# A minibinder for an Acidovorax DUF5063 protein

The target was a DUF5063 domain-containing protein from an unclassified Acidovorax, possibly a single domain of it: MPHDVDVSPFAALARQFVAWCHAPHGEKSAGLMAQEALEQLVAVYAAGLQLQAVDFHPAPDLPDRSPEQNSRLTKNLSALPFQFYWEVLEPLSPDCRQEPGCGDLQDDFLDICNDLSEGLWLFDHGHATAAAFHWHQMFFHWGQHAANAMRVLQCFRLTHQAVSSPS

The starting design was an 81-residue helical minibinder: MSELEKKSKISKRIDLIRAAMGFQILYKAQGLTLEKAIENISKNFRNAVDPEELEVILEKIYEFDNGYDLKEIIEEIKKEL

Computed backbone of the complex, before any changes:
């Protein structure tokens, strides 16, 4: 028998992240929004690093996401304090003159949210091992988005705090 | 703004291809055939990218399996920056 995987702790963090992405953010300051976004990313990323590899596990087909669902989530994520940022596509390359890439913070959160939601659907429908496999394999995708977003959000926090003057 | 959107699409394509190569390496280590690996990579991205972009990603997986280096594949895409 395969080793049982208890991913209930990860599922709880994924659910929290997904709920945060869908929640109305109202009149939060840019600083508060950046802080909350960073906290959510750190929590799921740290847990993602601890996910144990499982063997490939077949699962039922996931439901399709409609363009309307994506549009609503993207509109809500416009509450993030910025969208585009410069990135180095190959930071381990010795080429110090690389053409910069351009990240998209709204896309980062959308893609993480969707990958985590797919695993939650599997988990909630009794497919816990398939959910574990899904979250683990998709870390190649959502984990990279999370790392990119955390880096740039930390830069924003420091820059935003640095321009705030005590009076 | 169209320049930022163009660059972000290219950056996203590179990120997706890196993820797909990770999937292929994982599936191959677990004994899946290329055909089964392609099927599962398609399922992983079916809801995230349009069919035209998915076809590009799958083409790069075939190149990767045919012996092309991941670095060379990415360098070709970066030329569009």
């Amino acid at each position: 028998m395969p080793h049982d995987v208890d991913v209930s702790p990860f599922a709880a963090l994924a659910r929290q992240f997904v709920a945060w992405c869908h929640a109305p953010h109202g009149e939060k300051s840019a600083g508060l929004m950046a802080q909350e976004a960073l906290e959510q990313l750190v929590a799921v990323y740290a847990a993602g690093l601890q996910l144990q590899a499982v063997d490939f596990h077949p699962a039922p087909d996931l439901p399709d996401r409609s363009p309307e669902q994506n549009s609503r989530l993207t509109k809500n994520l416009s509450a993030l304090p910025f969208q585009f940022y410069w990135e180095v596509l190959e930071p381990l390359s010795p080429d110090c003159r690389q053409e910069p890439g351009c990240g998209d913070l709204q896309d980062d959160f959308l893609d993480i949210c969707n990958d985590l939601s797919e695993g939650l659907w599997l988990f909630d429908h009794g497919h816990a091992t398939a959910a574990a496999f899904h979250w683990h394999q998709m870390f190649f995708h959502w984990g990279q988005h999370a790392a990119n977003a955390m880096r740039v959000l930390q830069c924003f926090r420091l820059t935003h705090q640095a321009v705030s003057s005590p009076s | 703004m169209s320049e930022l959107e163009k660059k972000s699409k290219i950056s996203k394509r590179i990120d997706l291809i890196r993820a797909a190569m990770g999937f292929q390496i994982l599936y191959k280590a677990q004994g899946l055939t290329l055909e089964k690996a392609i099927e599962n990579i398609s399922k992983n991205f079916r809801n995230a990218v349009d069919p035209e972009e998915l076809e590009v990603i799958l083409e790069k997986i075939y190149e990767f399996d045919n012996g092309y280096d991941l670095k060379e594949i990415i360098e070709e895409i970066k030329k569009e920056l």

The site ran from the target's strand residues F84, W86 and C102, across a helix bearing F133, Q137, F140 and H141, to a loop around F56. Acidic side chains bordered it. All structures and outcomes here are unverified predictions from a model, not measurements.

## The two ends of binder helix 1

The first trial, Y27R, gave a predicted interface far worse than that of the starting design. The tyrosine had packed against target F56 and F133 and hydrogen-bonded to Q137. With arginine, the model found no reliable binding mode, perhaps because a flexible, charged chain could not replace the ring.

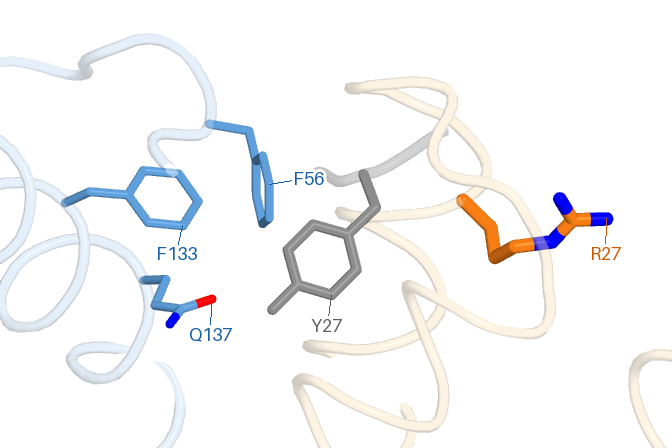
Y27R laid onto the earlier pose by target F56, F133 and Q137, with the old side chain gray, the new one orange and target residues blue. These views use one predicted model apiece and draw its polar contacts as dashes; the discussion ignores those that don't recur across predictions.

With L4Q in place, predicted binding fell sharply. Leucine had rested on target F84, W86 and C102, and the variant could not be placed with confidence. A polar amide probably suited this hydrophobic patch poorly.

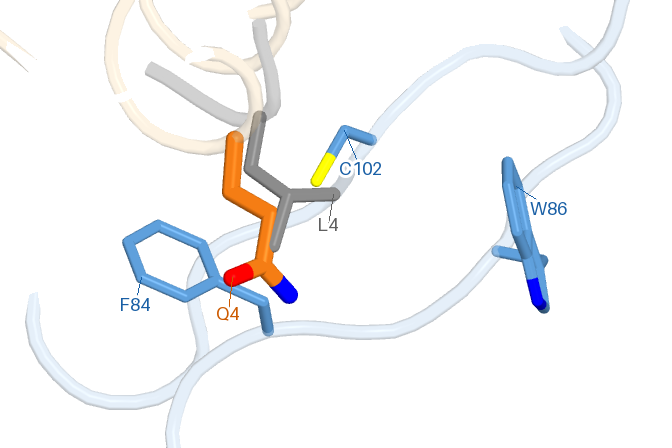
L4Q beside target F84, W86 and C102.

E5Q appeared to have no effect on predicted binding. Both side chains only grazed target F84, so the charge presumably mattered little. The replacement was not kept.

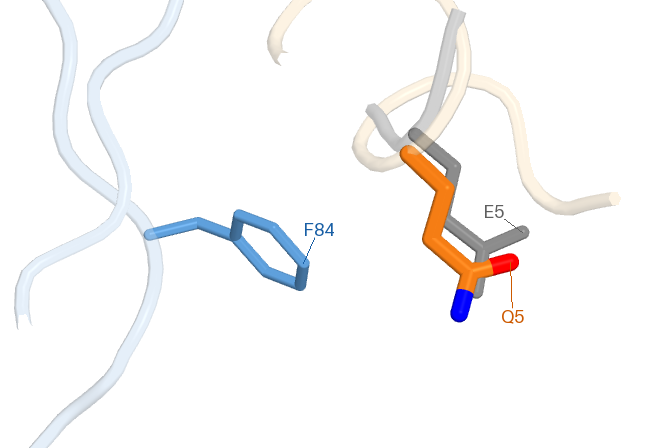
E5Q beside target F84.

The modelled interface with Y27V was far worse than that of the best design so far, and its pose was uncertain. Valine is hydrophobic, but was probably too short to span target F56 and F133, and it had no hydroxyl to offer Q137.

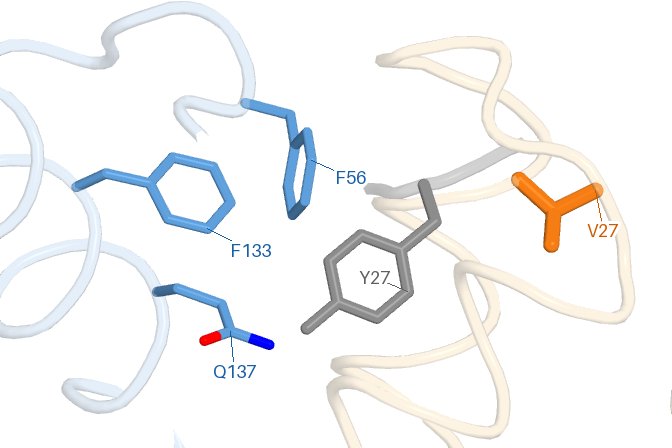
Y27V beside target F56, F133 and Q137.

## Around target Q137 and F56

With N44D and E75R together, predicted binding dropped steeply. Binder residue 44 still packed on target M138 but lost its hydrogen bond to Q137, as did binder Y27. R75 removed a like-charge pairing with target E90 without making a steady contact of its own. The disruption around Q137 may have been responsible, though neither replacement was tried alone.

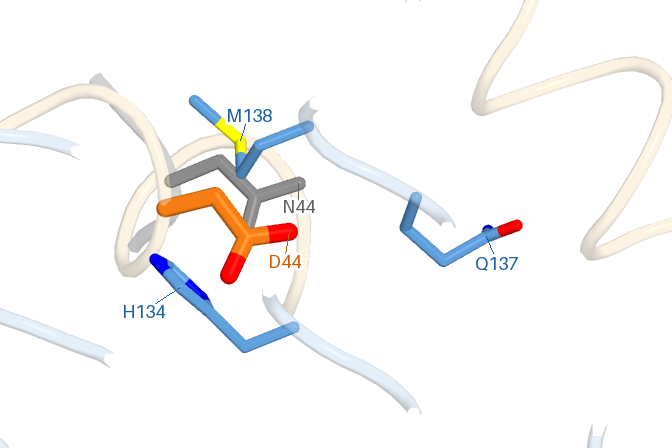
N44D beside target H134, Q137 and M138.

F23I appeared to improve binding in the model and became the best design so far. Phenylalanine had packed on target Q137, M138 and F140, which isoleucine only brushed. Elsewhere, binder L16 gained packing on target H141 and L26 on H136, while N40 left target F56 and took over from N44 in hydrogen-bonding to Q137. Binder N47 lost its bond to the target P63 backbone. The smaller side chain may have let the helices settle differently.

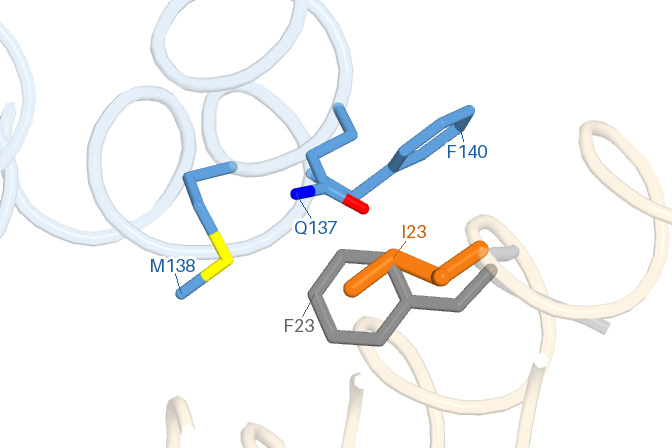
F23I beside target Q137, M138 and F140.

The predicted interface with Q30E and L32I was about equal to that of the best design so far, and neither was kept. Glutamine's hydrogen bonds to the backbone of target V54 and F56 gave way to a glutamate that packed on F56, close to acidic D55. I32 packed on F56 as leucine had. The bond to target Q137 passed back from binder N40 to N44. This edge seemed tolerant, for reasons the contacts left unclear.

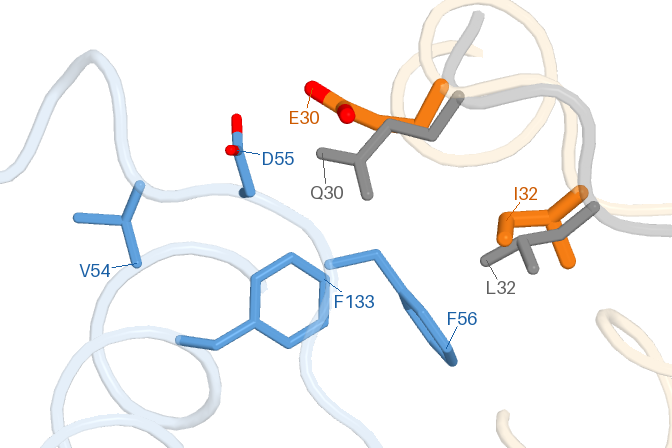
Q30E and L32I beside target V54, D55, F56 and F133.

## The target's strands and acidic border

With K7N and A48E in place, predicted binding fell. Lysine had packed on target W86 and formed a salt bridge with E99, whereas asparagine hardly reached C102. Binder L4 also lost its hold on W86. E48, replacing an alanine that made little contact, hydrogen-bonded to target H141 but sat near acidic D107 and D111. Either the lost contacts or the added repulsion could have caused the decline.

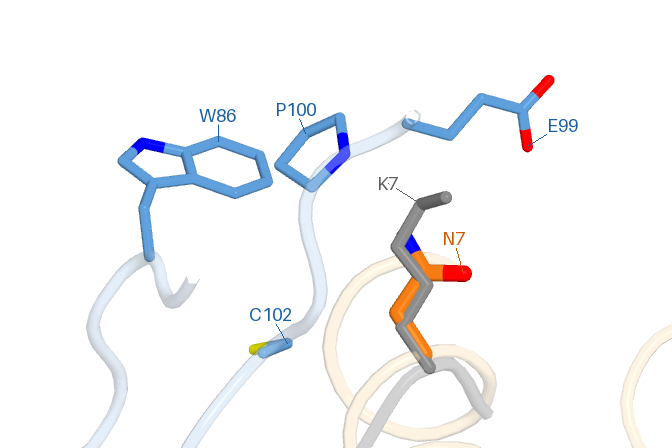
K7N beside target W86, E99, P100 and C102.

S8A with N47Y appeared to improve modelled binding, and both were carried forward alongside F23I. Alanine packed on target F84 and C102 as serine had, without bringing a hydroxyl to that nonpolar surface. Y47 kept asparagine's packing on target R65 and added a hydrogen bond to its backbone. Either could have helped, since they were not separated.

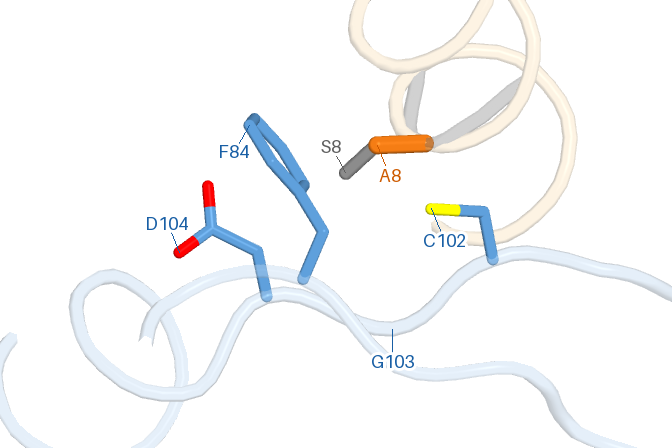
S8A beside target F84, C102, G103 and D104.

The predicted interface with L16D was worse than that of the best design so far. Leucine's packing on target H141 became a hydrogen bond, but the new carboxylate lay close to D111, and binder N40 lost its bond to target Q137. The polar contact apparently did not repay the lost packing and unfavorable charge.

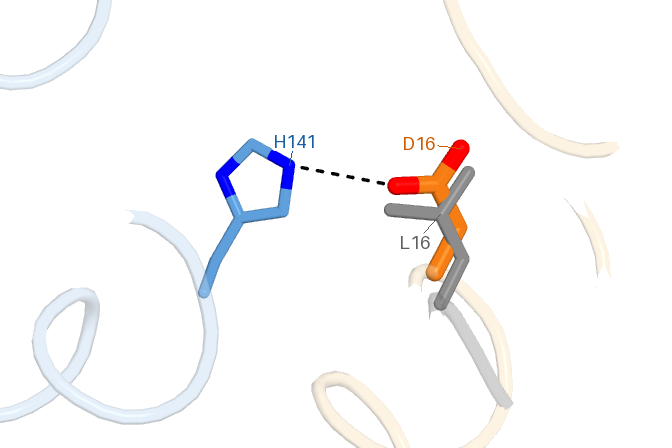
L16D beside target H141.

With K7R and L16D combined, predicted binding also fell. Arginine retained lysine's contacts with target W86 and E99 and added a hydrogen bond to the P100 backbone. D16 now scarcely met target H141, and binder R46 lost its salt bridge to target D64. As L16D had been unfavorable alone, it was the likelier cause, and R7 did not rescue it.

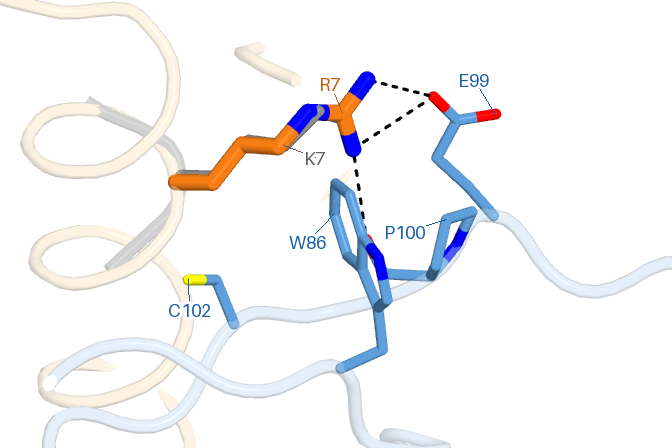
K7R beside target W86, E99, P100 and C102.

## Along helix 1 and its neighbors

G22L with A48N appeared to impair binding severely, leaving no dependable predicted pose. Binder G22 had lain lightly against target F140, and A48 against D111 and H141. Both replacements added bulk, and leucine may have lacked room beside F140, but their effects could not be told apart.

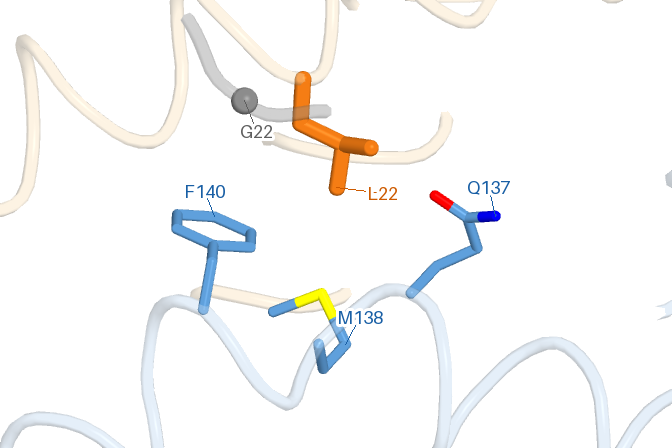
G22L beside target Q137, M138 and F140.

The modelled interface with D15K and K78L was about level with that of the best design so far, and the pair was not retained. K15 turned a like-charge approach to target E87 into a salt bridge while keeping the contacts with Q144. L78 gave up a salt bridge with target E90 for packing on L89 and E90. A gain and a loss may have cancelled, or both may have mattered little.

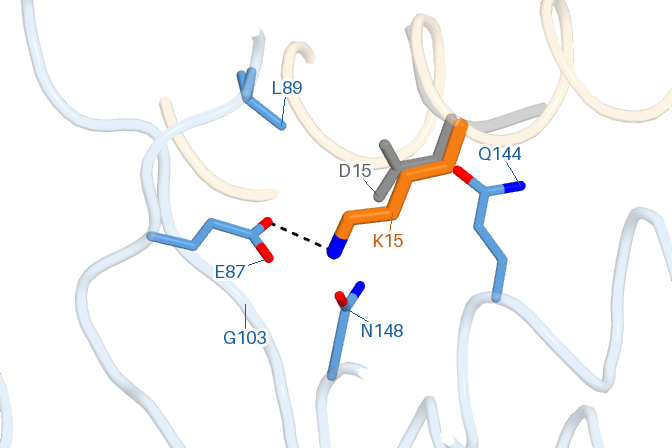
D15K beside target E87, L89, G103, Q144 and N148.

With K12T and A19R in place, predicted binding fell sharply and no convincing complex emerged. Binder K12 had formed salt bridges with target D107 and D111, which threonine could not supply. A19 had packed on target F140 and H141, where arginine may have been too large. Either change might have been enough.

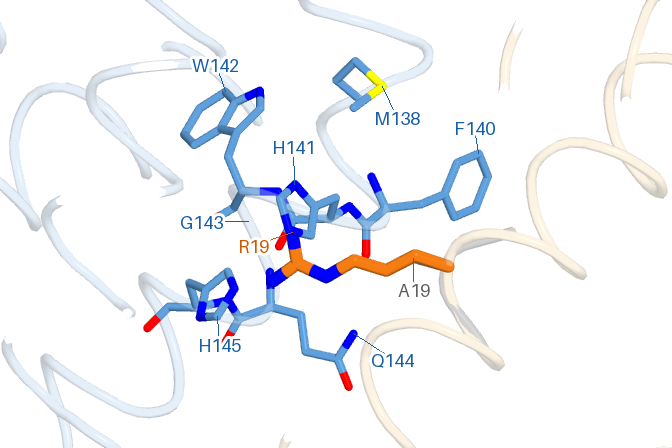
A19R laid onto the earlier pose beside target M138, F140, H141 and Q144.

N40Y appeared to impair predicted binding greatly. The asparagine had hydrogen-bonded to target Q137, and with tyrosine the binder had no well-defined placement. Crowding seemed a likelier cause than the missing bond alone, which other variants had lost with milder consequences.

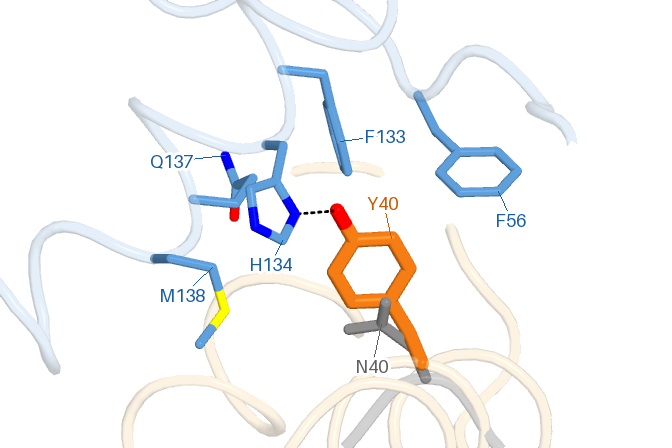
N40Y beside target F56, F133, H134, Q137 and M138.

The predicted interface with K7A and Y27H was far worse than that of the best design so far, with no trustworthy pose. Alanine could not reproduce lysine's contacts with target W86 and E99. Histidine, smaller and more polar than tyrosine, probably fitted less well among target F56, F133 and Q137. That would agree with the other replacements at position 27, although K7A may have contributed.

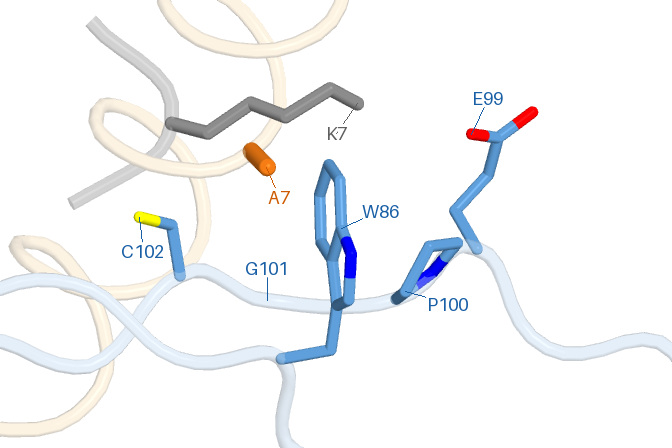
K7A beside target W86, E99, P100 and C102.

## The interface as a whole

The best design overall carried S8A, F23I and N47Y, and its confidently modelled interface was predicted to be better than the starting one: MSELEKKAKISKRIDLIRAAMGIQILYKAQGLTLEKAIENISKNFRYAVDPEELEVILEKIYEFDNGYDLKEIIEEIKKEL

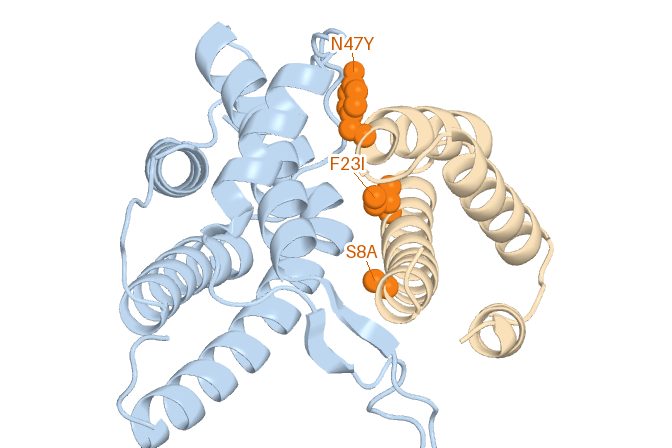
The final complex, with the target pale blue, the binder pale orange and side chains that differ from the start as orange spheres.

The predictions favored a helix 1 anchored at both ends, with leucine at position 4 on target F84, W86 and C102, and tyrosine at 27 against F56, F133 and Q137. Between them, they preferred leucine to aspartate at 16 and isoleucine to phenylalanine at 23. On helix 2, they favored a compact asparagine over tyrosine at 40.

Evidence from paired replacements was less certain. It favored A8 with Y47, long basic side chains at 7 and 12 facing target E99, D107 and D111, and small residues at 19 and 22 against target F140. The predictions argued against replacing either anchor, adding bulk near target Q137 and F140, or introducing acidic side chains at binder positions 16, 44 and 48, the last two tried only in pairs.